# An antibody against a charged helical face of phosphoribosyl-ATP pyrophosphatase

A tyrosine near the start of a helix was the landmark of this site on phosphoribosyl-ATP pyrophosphatase from Coriobacteriia. Two light-chain loops of the starting antibody Fv gathered around it, while the neighbouring helices offered many charged side chains. Every structure, contact and binding outcome described here was predicted by computation, and none was measured.

Target sequence: MGVRTANVQDGNIGQTMEGLAATIHGRREASPEASYTAKLLQGEEDSLLKKVIEEAGEVVMACKDNDRDHIRYEAGDLVYHLLVVLERYGVTIDELAGELNARMK

Starting antibody: VH: EVQLVESGGGLVQPGGSLRLSCAASGYTFTDYAINWVRQAPGKGLEWVGRIETDDGDTQYSGKFKGRFTISADTSKNTAYLQMNSLRAEDTAVYYCARSPLYSGGLRGVWGQGTLVTVSS VL: DIQMTQSPSSLSASVGDRVTITCRSSQSYTDDFPIYYIEWYQQKPGKAPKLLIYKNFRLQSGVPSRFSGSGSGTDFTLTISSLQPEDFATYYCFQYLLDSNTFGQGTKVEIK

The prefixes H: and L: mark the antibody's heavy and light chains, and residues without a prefix belong to the target. Numbering is sequential along each chain rather than following an antibody scheme. Each mutant was made from, and compared with, the best design so far, called the reference.

## CDR-H3 and CDR-L1 against the helices

The first mutant, H:Tyr102Val/L:Phe33Gly, had a negative predicted effect. In the starting design, H:Tyr102 of CDR-H3 lay against Lys50 and Ile53, while L:Phe33 of CDR-L1 nestled among Leu20, Gly76 and Tyr80. Valine has much less reach than tyrosine and glycine has no side chain, so both patches probably lost nonpolar cover. The mutant could not be placed reliably on the target, and neither mutation could be singled out.

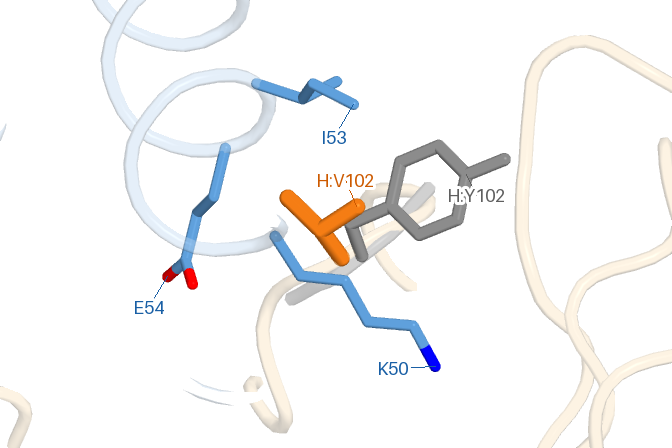
H:Tyr102Val is laid onto the earlier design's pose near Lys50, Ile53 and Glu54, with the old side chain gray, the new one orange and the target's residues blue. Only one of the repeated predictions is pictured each time, with dashes for its possible hydrogen bonds; the discussion ignores those that don't recur across predictions.

For H:Arg107Asn/L:Asp32Thr, the predicted effect was negative. H:Arg107 had formed a salt bridge with Glu58, and L:Asp32 had formed one with Arg27 while touching Thr23. Both replacements were neutral, and asparagine was also much shorter than arginine. Losing the pairing with Glu58 may have mattered, but without a dependable structure, the share of each mutation remained unknown.

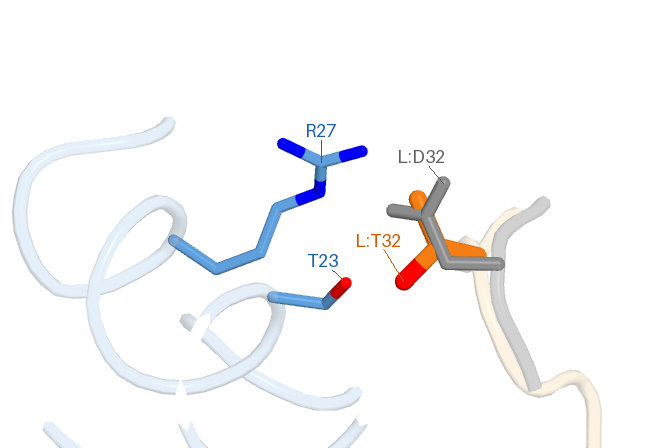
L:Asp32Thr is shown beside Thr23 and Arg27.

H:Tyr102Gln/L:Tyr37Met was also negative in its predicted effect. L:Tyr37 had rested against Tyr36 and Lys51 and made a hydrogen bond to Glu55. Methionine could offer nonpolar surface but no hydroxyl, and glutamine in CDR-H3 had no ring to lay on Lys50 and Ile53. Either loss could explain the result, although the new contacts were too uncertain to read.

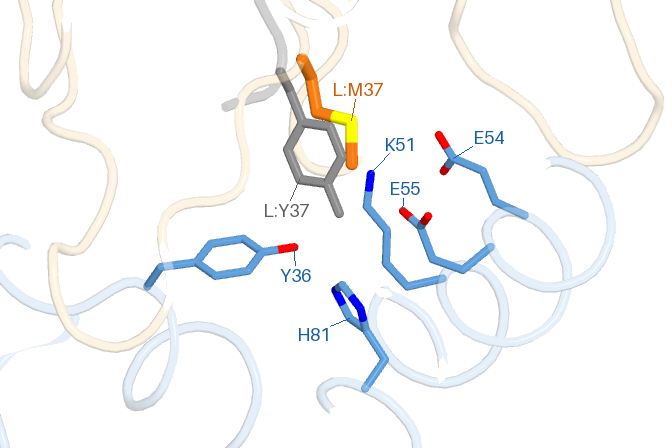
L:Tyr37Met appears with Tyr36, Lys51, Glu54, Glu55 and His81.

The single mutation L:Tyr37Ile gave a negative predicted effect. This change alone left the antibody without a well-defined position on the target. Isoleucine is hydrophobic, but it is shorter than tyrosine and its side chain cannot donate a hydrogen bond to Glu55. The position therefore seemed to need more than a greasy side chain.

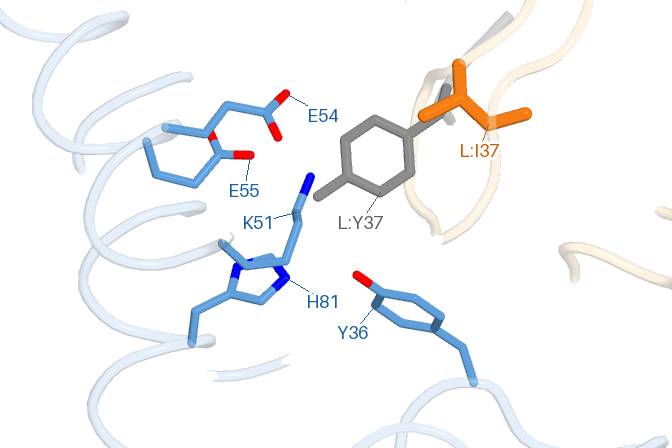
L:Tyr37Ile is drawn among Tyr36, Lys51, Glu54, Glu55 and His81.

With H:Tyr102Phe/L:Phe33Ser, the predicted effect came out negative. The heavy-chain mutation kept the ring that had met Lys50 and Ile53, whereas the light-chain mutation put a small polar group where a ring had met Leu20 and Tyr80. Chemistry made serine the likelier cause, but no trustworthy complex emerged, and a role for the missing tyrosine hydroxyl was not excluded.

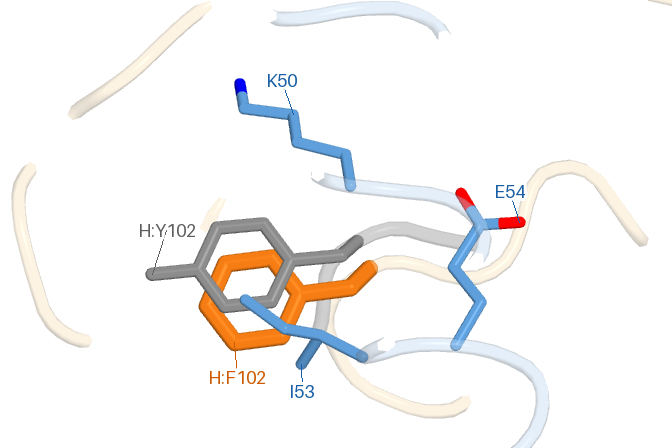
H:Tyr102Phe is shown next to Lys50, Ile53 and Glu54.

Next came H:Gly104Thr/L:Phe33Pro, whose predicted effect was negative. H:Gly104 had only grazed Glu54, but glycine permits backbone shapes and close approaches that threonine may not. Proline removed the aromatic ring from CDR-L1 and restricted its backbone. The binding geometry was unresolved, so these explanations remained inferences, and the starting design was still the reference.

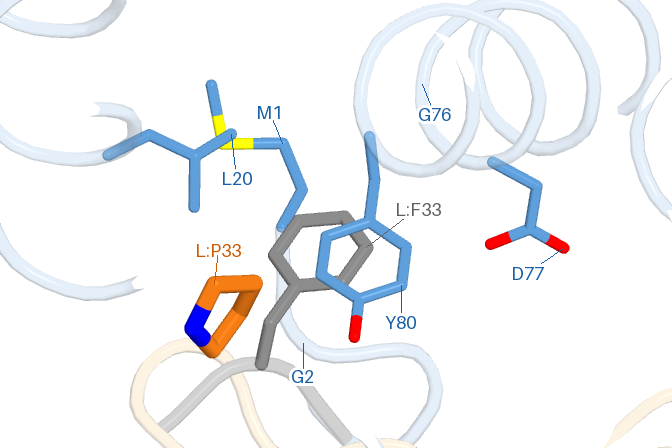
L:Phe33Pro is pictured with Leu20, Gly76, Asp77 and Tyr80.

## Around the target's Glu54, Glu55 and Glu58

H:Pro100Arg had a large positive predicted effect. The proline in CDR-H3 had hardly reached Glu58, whereas arginine formed a salt bridge with it and lay along Gly57 and Met61. Elsewhere, L:Arg58 gained a contact with Arg4.

Arginine probably suited this spot because its long stem could cover the helix surface while its charged tip joined H:Arg107 at the glutamate. Because the mutation was made alone, the gain could be assigned to it. This mutant became the reference.

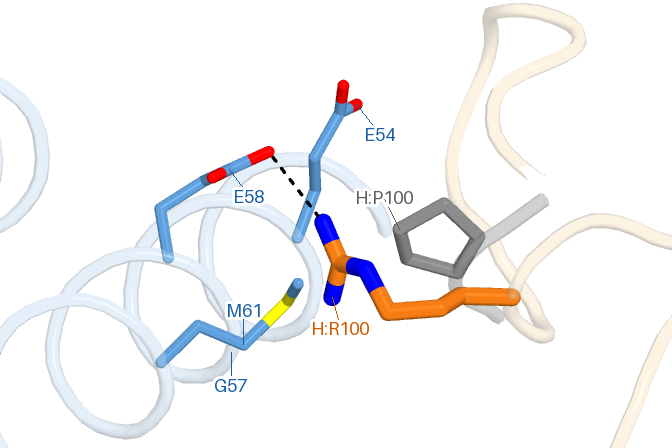
H:Pro100Arg is shown with Glu54, Gly57, Glu58 and Met61.

The predicted effect of H:Arg107Trp/L:Leu98Glu was strongly negative. Tryptophan could not replace the salt bridge from H:Arg107 to Glu58. L:Leu98 of CDR-L3 had been tucked among Tyr36, Lys39, Leu40, Ser47 and Lys51. Nearby lysines might seem to invite a glutamate, but their stems are nonpolar, and burying a charge among them can be costly. Both explanations were plausible, and there was no reliable structure to decide between them.

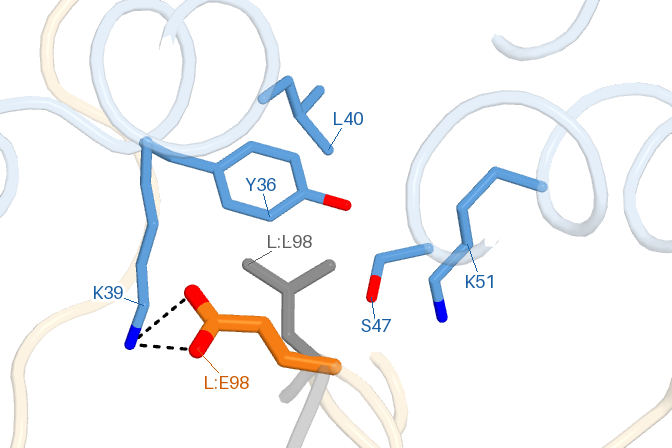
L:Leu98Glu is drawn amid Tyr36, Lys39, Leu40, Ser47 and Lys51.

L:Tyr37Ala/L:Tyr96Arg produced a large negative predicted effect. Alanine removed both the ring that touched Lys51 and the hydroxyl that bonded to Glu55. L:Tyr96 had only brushed Lys51 and Glu54, so an arginine there might have met repulsion as well as attraction. Its actual contacts could not be established, but the result agreed with the earlier sensitivity of L:Tyr37.

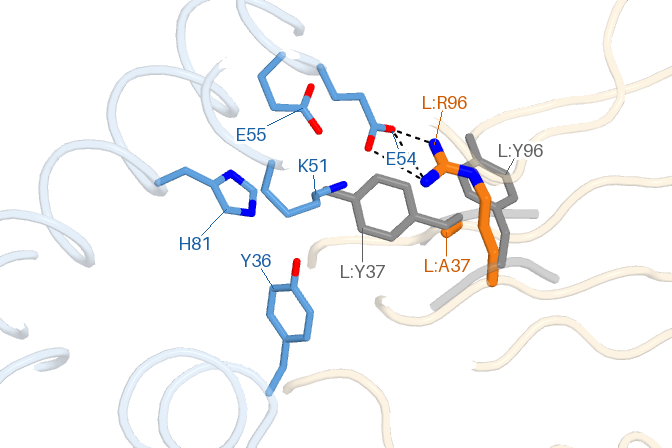
L:Tyr37Ala/L:Tyr96Arg appears with Tyr36, Lys51, Glu54, Glu55 and His81.

## The light-chain loops around Tyr36

For L:Phe33Trp/L:Leu97Tyr, the predicted effect was positive. Tryptophan kept the contacts with Leu20 and Tyr80 and added a hydrogen bond to Asp77, which phenylalanine, lacking a ring NH, could not make. L:Leu97 had leaned on Tyr36, while the new tyrosine found no consistent partner.

The rest of CDR-L1 adjusted too. L:Ile35 gained contact with Tyr36, and L:Asp32 left Thr23, settled against Arg27 and bonded to Ser35. Meanwhile, L:Asp31 lost its hydrogen bonds to Thr37. The tryptophan's new bond offered a possible explanation, but neither mutation was tested alone. Both were carried into the new reference.

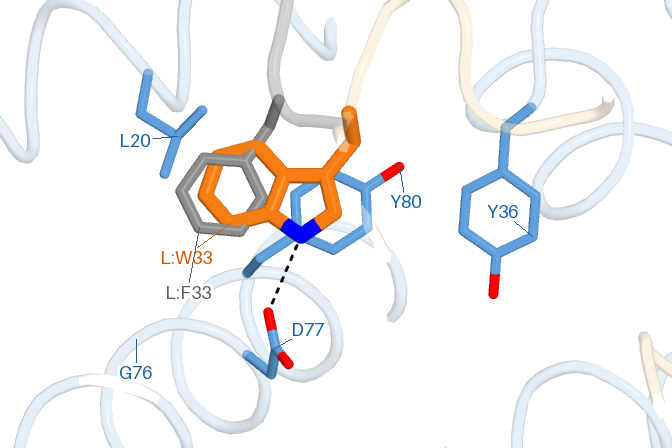
L:Phe33Trp is shown among Leu20, Tyr36, Gly76, Asp77 and Tyr80.

A strongly negative predicted effect followed from H:Arg107Ile/L:Asp99Asn. Isoleucine could not pair with Glu58, and asparagine removed the charge from a side chain that had hydrogen-bonded to Ser47. Asparagine can still make such a bond, although the complex was too uncertain to show one. Every replacement of H:Arg107 had accompanied a setback, which suggested that its salt bridge mattered, but each had come with a second mutation.

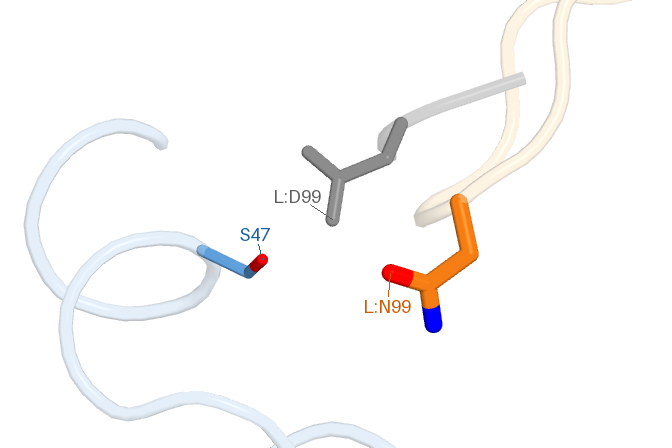
L:Asp99Asn is drawn beside Ser47.

On its own, L:Tyr37Asn had a large negative predicted effect. In this reference, the tyrosine lay against Lys51 and Glu54 and bonded to Glu55, while the mutant had no credible docked arrangement. Asparagine can donate a hydrogen bond but probably lacked the necessary reach and surface. Together with the isoleucine result, this suggested that the position needed tyrosine's combination of a ring and a polar tip.

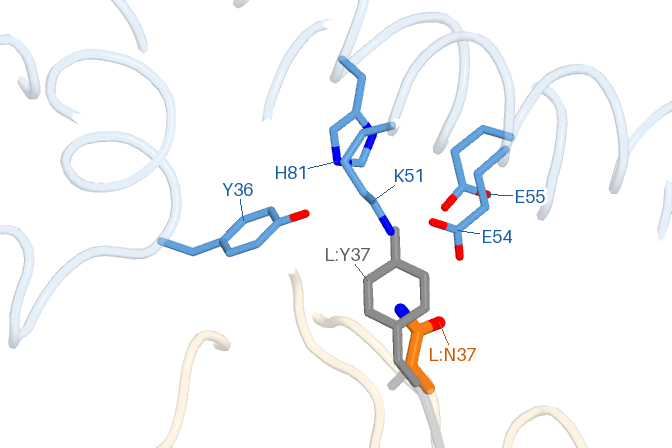
L:Tyr37Asn is pictured with Tyr36, Lys51, Glu54, Glu55 and His81.

## The flanks at His70, Arg27 and Tyr36

H:Leu101Phe/L:Arg58Met was strongly negative in its predicted effect. L:Arg58 of CDR-L2 had formed a salt bridge with Asp67 and had both touched and hydrogen-bonded to His70. Methionine was poorly equipped for those polar contacts. H:Leu101 had only skimmed Ile53, and a bulkier ring might have disturbed CDR-H3. With no secure placement of the mutant, the cause remained open.

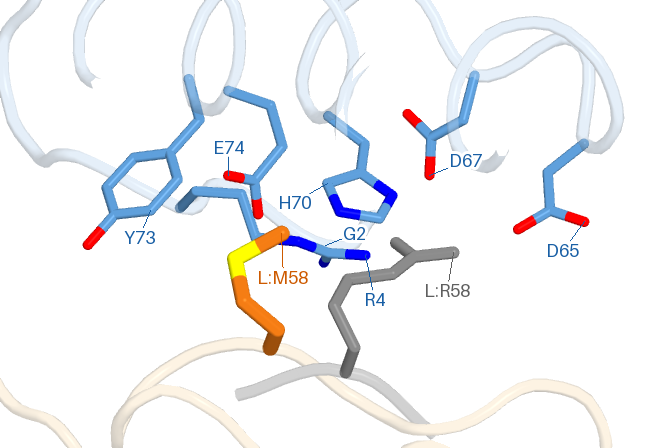
L:Arg58Met is shown near Arg4, Asp65, Asp67, His70, Tyr73 and Glu74.

The predicted effect of L:Asp32Val/L:Arg58Asn was large and positive. Valine gave up the aspartate's salt bridge to Arg27 and its hydrogen bonds to Ser35, Thr37 and the nearby backbone, resting instead against Thr23 and Arg27. The neighbouring L:Asp31 took over the salt bridge and the bond to Ser35.

In CDR-L2, asparagine lost the pairing with Asp67 but kept the His70 contacts and bonded to Arg4, while L:Phe57 gained contact with Tyr73. Both original salt bridges were thus dispensable in this combination, perhaps because other contacts compensated. The credit could not be divided, and the pair entered the reference together.

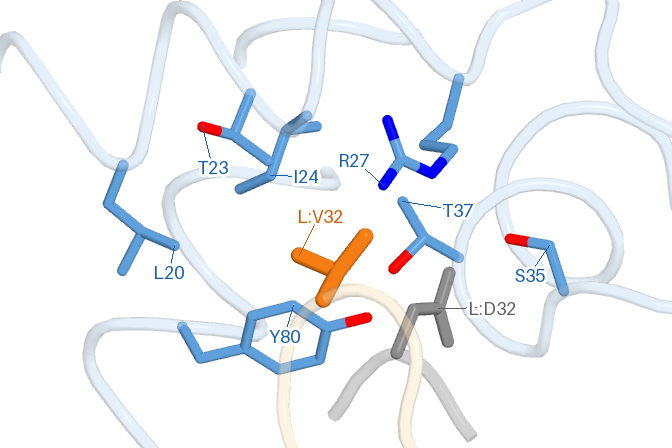
L:Asp32Val appears with nearby target residues including Thr23, Arg27, Ser35 and Thr37.

With L:Ile35Val/L:Tyr97Leu, the predicted effect was roughly neutral. The shorter valine kept the isoleucine's contact with Tyr36 but no longer reached Asp77. L:Tyr97 had by now come to rest on Tyr36, and leucine did the same. Elsewhere, H:Arg100 gained contact with Gly57 and L:Tyr36 with Tyr73, while L:Leu98 lost touch with Ser47. These small exchanges appeared to balance, and the reference was kept.

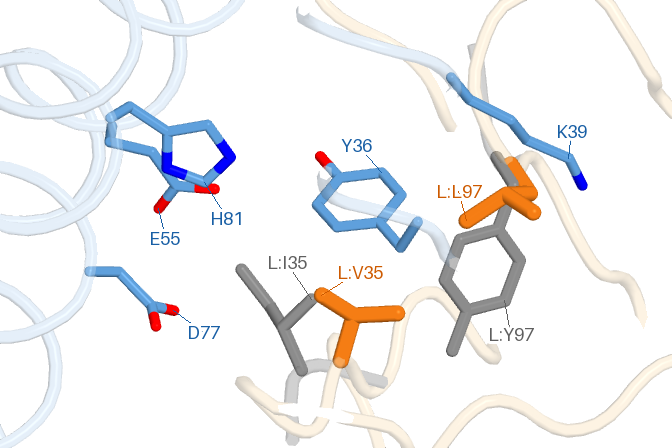
L:Ile35Val/L:Tyr97Leu is drawn with Tyr36, Lys39, Glu55, Asp77 and His81.

## The whole interface

The best design overall carried H:Pro100Arg/L:Asp32Val/L:Phe33Trp/L:Arg58Asn/L:Leu97Tyr. Relative to the start, the combined predicted effect was strongly positive, and the interface was modelled with confidence.

Final antibody: VH: EVQLVESGGGLVQPGGSLRLSCAASGYTFTDYAINWVRQAPGKGLEWVGRIETDDGDTQYSGKFKGRFTISADTSKNTAYLQMNSLRAEDTAVYYCARSRLYSGGLRGVWGQGTLVTVSS VL: DIQMTQSPSSLSASVGDRVTITCRSSQSYTDVWPIYYIEWYQQKPGKAPKLLIYKNFNLQSGVPSRFSGSGSGTDFTLTISSLQPEDFATYYCFQYYLDSNTFGQGTKVEIK

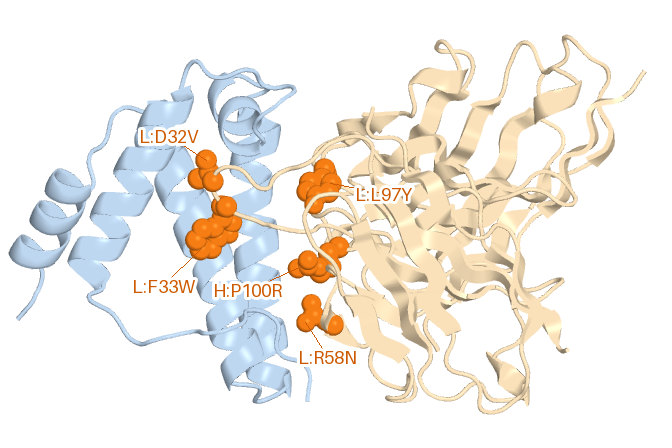
The final complex is shown with the target pale blue, the antibody pale orange and the side chains that differ from the start as orange spheres.

The predictions favored positive charges facing the target's acidic residues. H:Arg100, the only improvement isolated to one mutation, joined H:Arg107 at Glu58. L:Lys55 paired with Glu55, Glu74 and Asp77, and H:Asp57 supplied the opposite charge for Lys50, though neither position was varied.

They also favored aromatic side chains with a hydrogen-bond donor where nonpolar surface adjoined an acid. The firmest case was L:Tyr37 between Lys51 and Glu55. Paired mutations gave less direct support to L:Trp33 between Leu20, Tyr80 and Asp77, as well as to H:Tyr102 over Lys50 and Ile53 and the nonpolar L:Leu98 beside Tyr36 and Leu40.

At the edges, the preferred arrangement combined a small nonpolar L:Val32, an acidic L:Asp31 facing Arg27 and a polar L:Asn58 at His70, with L:Asp99 still bonded to Ser47. L:Ile35 and L:Tyr97 together tolerated smaller hydrophobic replacements. The predictions argued most clearly against replacing L:Tyr37, and more tentatively against removing the aromatic ring at L:Trp33, altering H:Tyr102, neutralizing H:Arg107 or putting a charge in place of L:Leu98.